Editing an antibody Fv against p53 and DNA damage-regulated protein 1

The target is p53 and DNA damage-regulated protein 1 from Nematocera.

Target sequence: MASNSRKMTEILQETERVADQVLMRKQELIALDKRRQETREAIRTIRKSFPQEDSKLWITVGSMLMKQKQPKALELLQKDADQIEEEIKRIRTEQKLLISRQRDLEHESPLRGFDLKPMSAAEINAIRSNLPQF

Starting Fv, numbered sequentially along each chain: VH: EVTLKESGPALVKPTQTLTLTCTFSGFSLSFSVTHAGWIRQPPGKALEWLANIRGNGTKYYNPSLKNRLTISKDTSKNQVVLTMTNMDPVDTATYYCARVDFGSLEVWGQGTMVTVSS VL: DIQMTQSPSSLSASVGDRVTITCLASEDIINFLAWYQQKPGKAPKLLIYAASTLESGVPSRFSGSGSGTDYTLTISSLQPEDFATYYCQQEADYPLTFGGGTKVEIK

Modelled complex:
């Protein structure tokens, strides 16, 4: 009973930790996608509105505002876009590993077979009465 | 205005190597920002992505065809080239090149039909 | 690999109808989705990128929506020139993958 209660507590704690990490990665990917789309639209605007290679224009790369000729502006924005794409790939890889871990924990969970709904206070209290104090 | 045109043989025999060329007009491949890709479509079937090449030279291949595909840029001729080895009748398709914009296929060529038969 | 399941595979509709096409990704693609239109004998044409952003020159009757794994292309009032095959494509990870297509036919 006490050994099973400790194992249940560890599985539930790890499950919560992994779920938080999955959510954090999703939030990071949403932010990176916003930057990706902003960079894409900047490149498209420069190509459409400043077709002359000798045009100088103000661009934002990261937090820096810089004045550059059109070919250099496009090059700098494309390098920033490439970095964003690489970070998206890295974070997607991390998220896939976390989702795989989350599925493994679902198969180990003592709550296996329950609907994924918020638990009532009675259900929470029933689980707590079976857990050891730490 | 950017246009793309595929060129290459209409008929290829099994086991031969296919070489397709995509020629860009209205834009210079000497700019490092241009990404290009190849897609095929067997008659009456869905689109299948083959390969991309990024402006920086990084290449991506469809893993089901990876050992058969080579993509390259020739900036002096304003061309992107796809080579596909060991052709088989199942490779009969219309082959398209496209300008790639963040994974989207922004501008497509008209396509070239390649038939693989004896 | 990310699998894209597109439905329906075909539909018949009349001019003026509202048409909805769905695309289901095998994993979260975070709005990294494009839609293409292809008329018989022609190359595909980009309609929508980033799930909901219309490509330049695309009529406003086309719209894209969705998030996560579930995405939708809507044509609010079908026109004669809209009878074509439509493809979704994920741009989230390599290999790039397409849906199986939806043929929109005149009723």
């Amino acid at each position: 009973m006490a050994s099973n209660s400790r194992k249940m507590t560890e599985i539930l704690q790890e499950t919560e930790r992994v779920a938080d990490q999955v959510l954090m990665r999703k939030q990071e990917l949403i932010a990176l996608d916003k930057r990706r789309q902003e960079t894409r639209e900047a490149i498209r605007t420069i190509r459409k509105s400043f077709p002359q290679e000798d045009s100088k224009l103000w661009i934002t790369v990261g937090s820096m505002l810089m004045k550059q000729k059109q070919p250099k502006a496009l090059e700098l924005l494309q390098k920033d876009a490439d970095q964003i794409e690489e970070e998206i790939k890295r974070i997607r890889t991390e998220q896939k590993l976390l989702i795989s871990r989350q599925r493994d924990l679902e198969h180990e969970s003592p709550l296996r077979g329950f609907d994924l709904k918020p638990m009532s206070a009675a259900e929470i209290n029933a689980i707590r009465s079976n857990l050891p104090q730490f | 205005e950017v246009t793309l045109k595929e060129s290459g043989p209409a008929l290829v025999k099994p086991t031969q190597t296919l070489t397709l060329t995509c020629t860009f007009s209205g834009f210079s491949l000497s700019f490092s920002v241009t990404h290009a890709g190849w897609i095929r479509q067997p008659p009456g079937k869905a689109l299948e992505w083959l390969a991309n090449i990024r402006g920086n030279g990084t290449k991506y291949y469809n893993p089901s065809l990876k050992n058969r595909l080579t993509i390259s840029k020739d900036t002096s001729k304003n061309q992107v080239v796809l080579t596909m080895t060991n052709m088989d009748p199942v490779d009969t398709a219309t082959y398209y090149c496209a300008r790639v914009d963040f994974g989207s296929l922004e501008v497509w060529g008209q396509g070239t039909m390649v038939t693989v038969s004896s | 690999d990310i699998q894209m399941t597109q439905s329906p595979s075909s539909l018949s509709a009349s001019v003026g109808d509202r048409v909805t096409i769905t695309c289901l990704a095998s994993e979260d693609i975070i709005n990294f989705l494009a839609w293409y239109q292809q008329k018989p004998g022609k190359a595909p044409k980009l309609l929508i990128y980033a799930a909901s952003t219309l490509e330049s020159g695309v009529p406003s009757r086309f719209s894209g929506s969705g998030s996560g794994t579930d995405y939708t292309l809507t044509i609010s009032s079908l026109q004669p020139e809209d009878f074509a095959t439509y493809y979704c494509q994920q741009e989230a990870d390599y290999p790039l993958t397409f849906g199986g297509g939806t043929k929109v036919e005149i009723k």

All structures and outcomes here are computed rather than measured, with each effect drawn from a comparison of predicted interfaces.

1. Heavy V33E + heavy N56Q + heavy D101Y + light I30L may, by prediction, render the binder less potent than the starting design, our incumbent. Originally, heavy D101 forms salt bridges with target R40 and R44, heavy V33 rests on target Q78, heavy N56 grazes target D82, and light I30 lies against target L29 and I30. The variant cannot be placed reliably, and no single edit can be blamed.

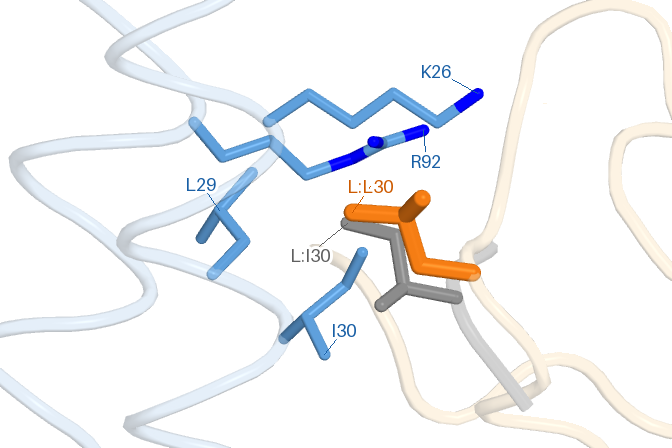
Light I30L near target K26, L29, I30 and R92, with the old side chain gray, the new one orange and target residues blue. Here and below, any dashes link polar atoms that lie close in one sampled model; some don't hold up in repeat predictions, and the text doesn't count them.

2. Heavy D101Y alone is expected to lower affinity. Again there is no dependable model of the complex, but tyrosine removes a CDR-H3 charge that pairs with target R40 and R44. That is the likely cost, and the aspartate stays.

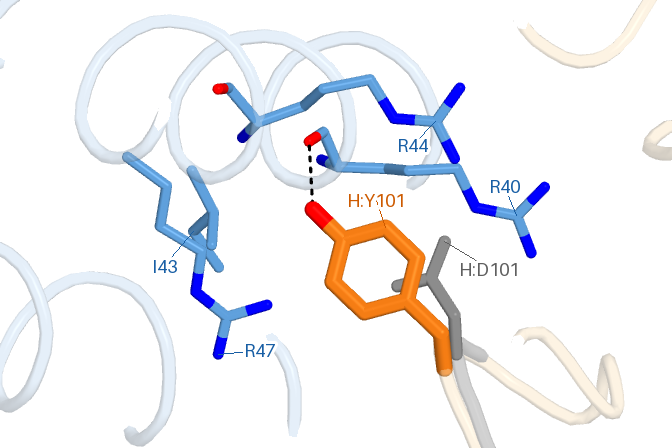
Heavy D101Y beside target R40, I43, R44 and R47.

3. Once heavy R54K is made, the binder is predicted to grip more tightly than the incumbent. The CDR-H2 arginine pairs with target D82, whereas lysine bridges both D82 and E85, so its compact charged tip may fit better between these acids. The edit is carried forward.

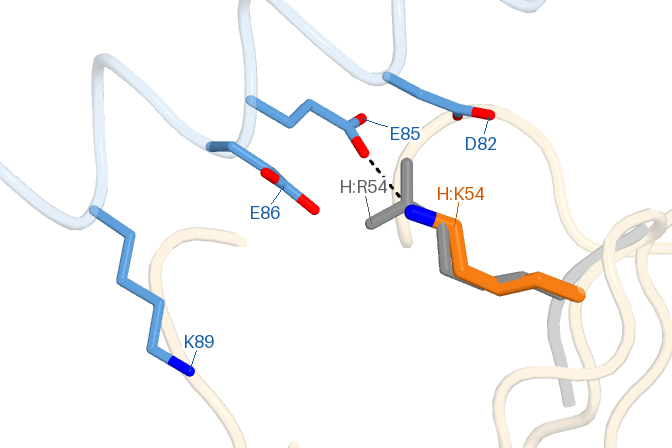
Heavy R54K beside target D82, E85, E86 and K89.

4. Heavy F102L is probably looser than the incumbent, as modelled. The CDR-H3 phenylalanine packs against target R36, R40, I43 and A81. Leucine reaches only the arginines and loses the backbone hydrogen bond to R40, suggesting that it underfills the site. Heavy K54 also gives up target D82, which gains a hydrogen bond from heavy H35. Phenylalanine stays.

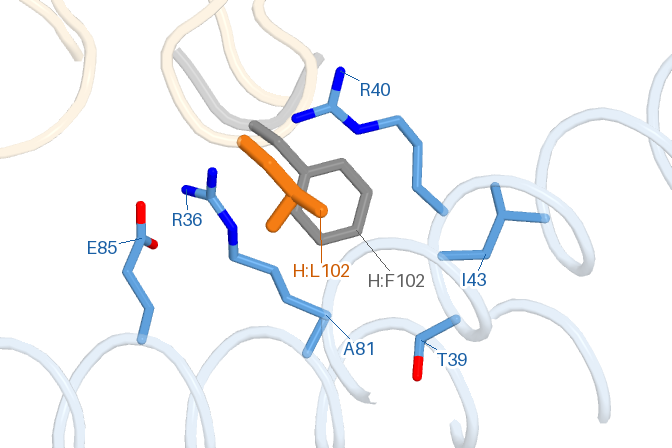
Heavy F102L among target R36, R40, I43 and A81.

5. Heavy N56R + light N31R + light E55G + light E91D is computed to be a strongly affinity-reducing change and is dropped. With no reliable pose, we can only reason from the incumbent. Light E55G removes an acid paired with target R44, and light E91D shortens one paired with target R36 and R40. The new arginines replace residues that only brush the target.

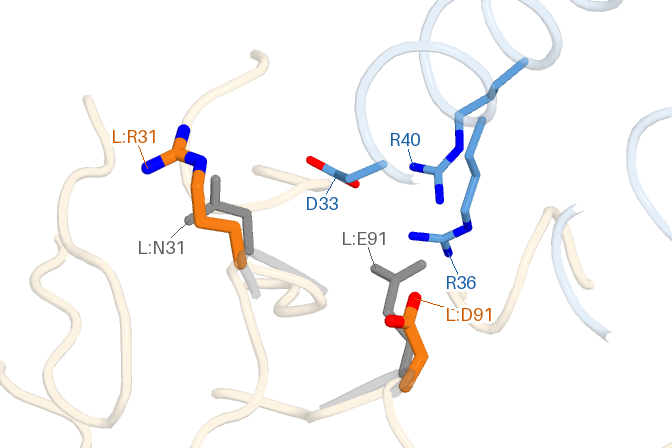
Light E91D and light N31R, laid onto the earlier design's pose, with target D33, R36 and R40.

6. Heavy R99N + light Y49A + light A50K + light T53Y probably impairs binding severely, the prediction says, and the incumbent stands. The variant has no trustworthy pose. Removing heavy R99 might ease repulsion from target R47, but the set also strips framework residue light Y49, which lies across target R40, E41 and R44 and hydrogen-bonds to E41. Light A50K, beside target Q37, adds positive charge near an arginine-rich helix.

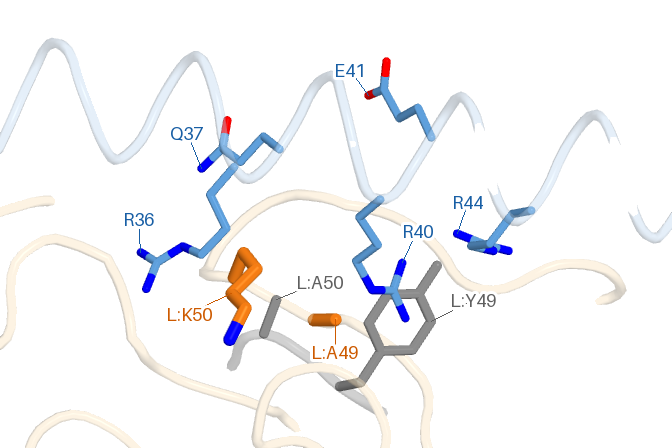
Light Y49A and light A50K with target Q37, R40, E41 and R44.

7. Heavy F102E + light D28Y + light F32W + light Y49W is predicted to render the binder far less potent and is discarded. Its placement is uncertain. Glutamate would replace the ring against target I43 and A81, while the tryptophans may crowd the sites at target R36 and R40. Light D28 had offered a backbone hydrogen bond to target R92. These effects cannot be separated.

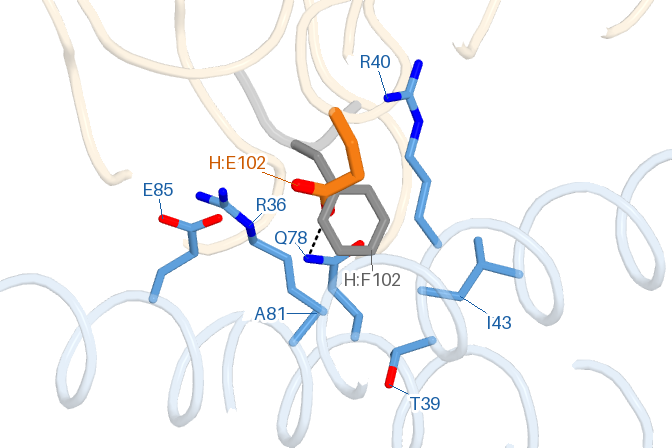
Heavy F102E among target R36, R40, I43 and A81.

8. Light A50E + light A92I is expected to raise affinity and becomes the incumbent. In CDR-L2, light E50 keeps contact with target Q37 and adds a salt bridge to R36, despite sitting near D33. In CDR-L3, light I92 packs against target R92, which alanine hardly reached. Light D93 also picks up target R92, and heavy F27 meets target R47. Either edit could account for the gain.

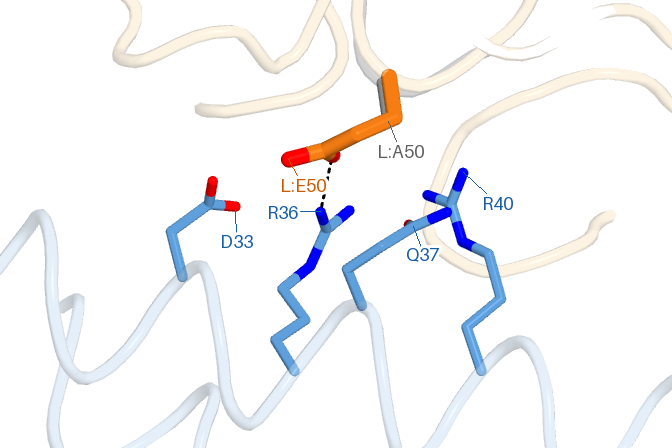
Light A50E with target D33, R36, Q37 and R40.

9. With light F32Y + light E50A made, the modelled grip is looser than the incumbent's. The CDR-L1 tyrosine gains a hydrogen bond to target D33 but leaves I88, and the alanine forfeits the salt bridge to target R36. The new bond apparently does not cover those losses, and the pair is set aside.

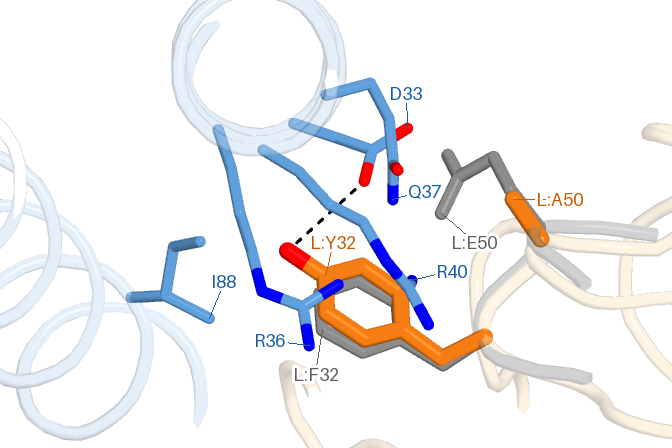
Light F32Y and light E50A with target D33, R36, Q37 and I88.

10. Light D28F + light D93A is probably looser in the prediction, so the incumbent holds. Light F28 trades a backbone hydrogen bond to target R92 for packing against K26 and L29. Light A93 loses salt bridges to target R92 and K96, which may outweigh the new packing, even with heavy F102 now reaching target T39.

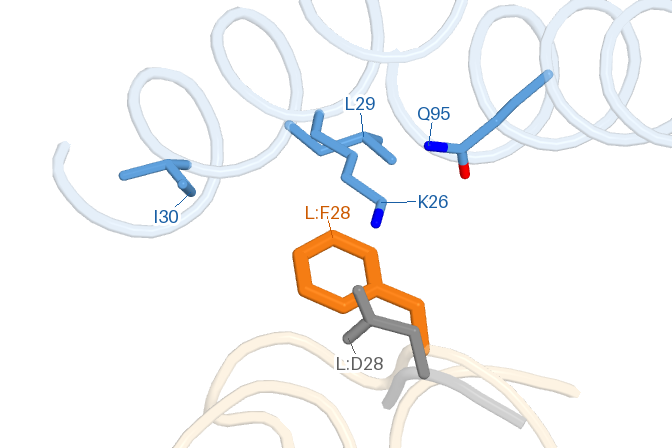
Light D28F near target K26, L29, I30 and Q95.

11. Heavy F31S + heavy S32A + light F32G + light E50A is computed to be affinity-enhancing, and the whole set is carried forward. In CDR-H1, heavy A32 settles against target E75, and heavy S31 skims target L74 where phenylalanine had no steady partner. Light G32 gives up packing against target D33, R36 and I88, and light positions 50 and 91 both lose salt bridges to R36. Meanwhile, light I92 reaches target I88 and heavy F102 reaches target T39. The interface may have reseated, but the contacts do not fully explain the gain.

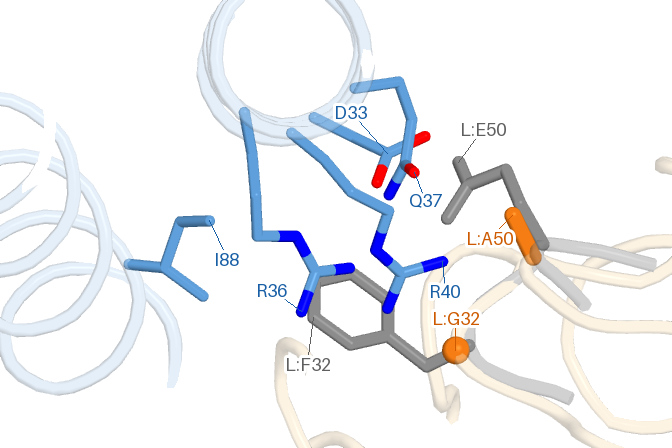
Light E50A and light F32G with target D33, R36, Q37 and I88.

12. Light I30D may leave the binder about as potent as the incumbent, by prediction, and is not kept. The CDR-L1 isoleucine packs against target L29, D33 and R92, while aspartate forms salt bridges with K26 and R92. Elsewhere, too, polar contacts appear as packing against target T39 and I88 is lost, in what looks like an even trade.

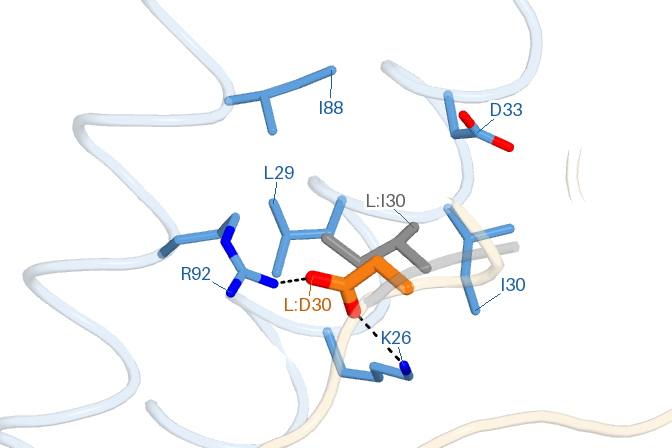
Light I30D near target K26, L29, D33 and R92.

13. Light I30L + light T53N is expected to leave affinity essentially intact, and the incumbent stays. Leucine keeps target L29 and D33 but releases R92, which gains a backbone hydrogen bond from light D28. Light position 53 only skirts target E41 either way. Packing lost at target Q37, T39 and I88 brings no evident net cost.

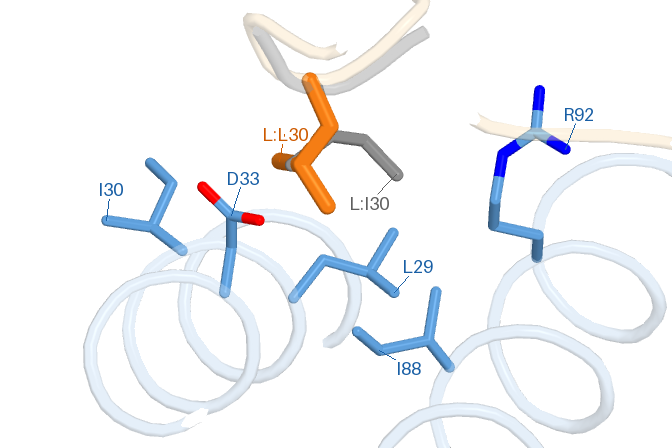
Light I30L near target L29, I30, D33 and R92.

14. Once heavy V33F + heavy E106V is made, the binder is predicted to grip more loosely, and neither edit is kept. Heavy F33 holds target R47, L74 and Q78 and adds a backbone hydrogen bond to R47, but loses I43. Heavy V106 surrenders CDR-H3 salt bridges to target R44, R47 and K48, plausibly the larger cost, though it is not tested alone.

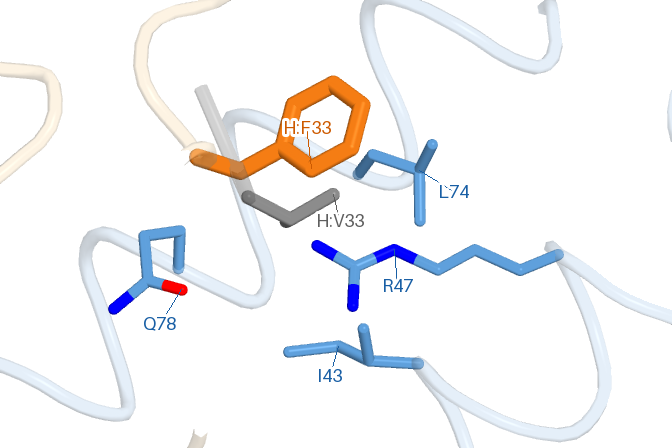
Heavy V33F among target I43, R47, L74 and Q78.

15. Heavy D101Y + light G32D is modelled as looser than the incumbent and is dropped. The tyrosine packs along target R40, R44 and R47 and hydrogen-bonds to the target backbone, but the salt bridges to R40 and R44 are gone. Light D32 pairs with target R36 and hydrogen-bonds to Q37, while approaching the like-charged D33. Together with step 2, this suggests that packing cannot replace charge at heavy 101.

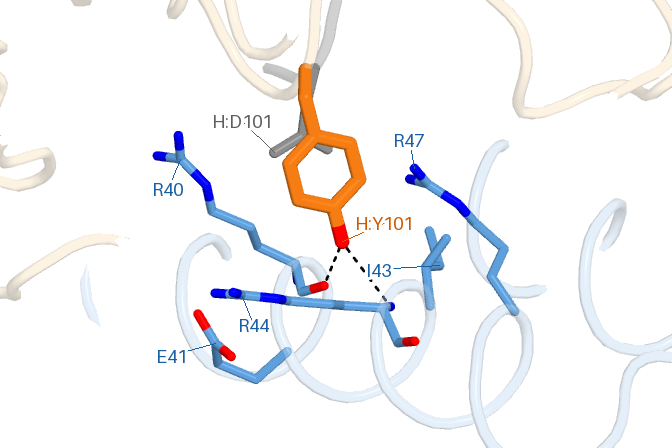
Heavy D101Y beside target R40, E41, R44 and R47.

16. Heavy F102W + heavy E106D probably impairs binding, as computed, and is not adopted. Tryptophan keeps most of the phenylalanine's partners but, like leucine, misses target I43. Aspartate holds target R44 but no longer reaches R47 or K48. Shape and reach therefore seem to matter, though either edit could be responsible.

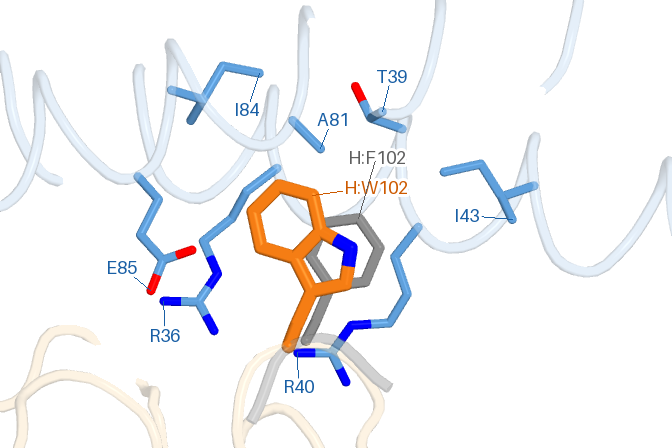
Heavy F102W among target R36, T39, R40, I43 and A81.

The best design is the incumbent from step 11, predicted to bind far better than the start. It carries heavy F31S + heavy S32A + heavy R54K + light F32G + light A92I, with light 50 back at alanine.

Final sequence: VH: EVTLKESGPALVKPTQTLTLTCTFSGFSLSSAVTHAGWIRQPPGKALEWLANIKGNGTKYYNPSLKNRLTISKDTSKNQVVLTMTNMDPVDTATYYCARVDFGSLEVWGQGTMVTVSS VL: DIQMTQSPSSLSASVGDRVTITCLASEDIINGLAWYQQKPGKAPKLLIYAASTLESGVPSRFSGSGSGTDYTLTISSLQPEDFATYYCQQEIDYPLTFGGGTKVEIK

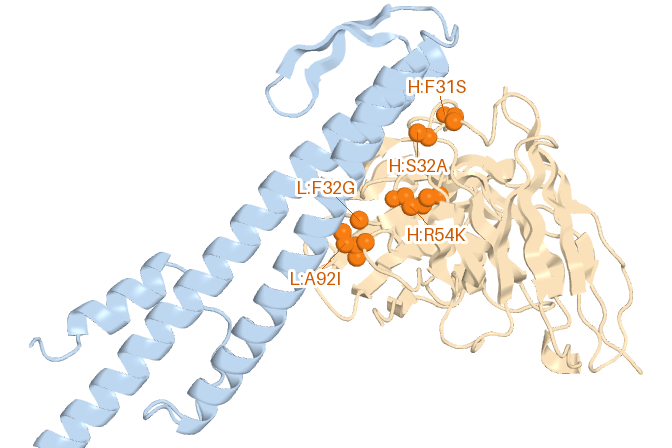
The final complex, with the target pale blue, the binder pale orange and side chains that differ from the start as orange spheres.

The predictions favor a binder that lines the target's basic helix, from R40 to K48, with acids: heavy D101 and E106, and light E55 and E91. Two rings supply packing there, heavy F102 against target I43 and A81, and light Y49 across target R40, E41 and R44. Around this core they favor lysine at heavy 54 facing target D82, small residues at heavy 31 to 33, isoleucine at light 92 against target I88, and acids at light 27 and 93 toward target R92 and K96. Only the preferences at heavy 54, 101 and 102 rest on isolated edits; the others are inferred from combinations or contacts.

Light 30 tolerates either an aliphatic residue or aspartate, and light 32 need not be aromatic. The changes to avoid, on these predictions, are removing or shortening the acids along the basic helix, replacing either core ring, and giving up those core salt bridges for extra bulk.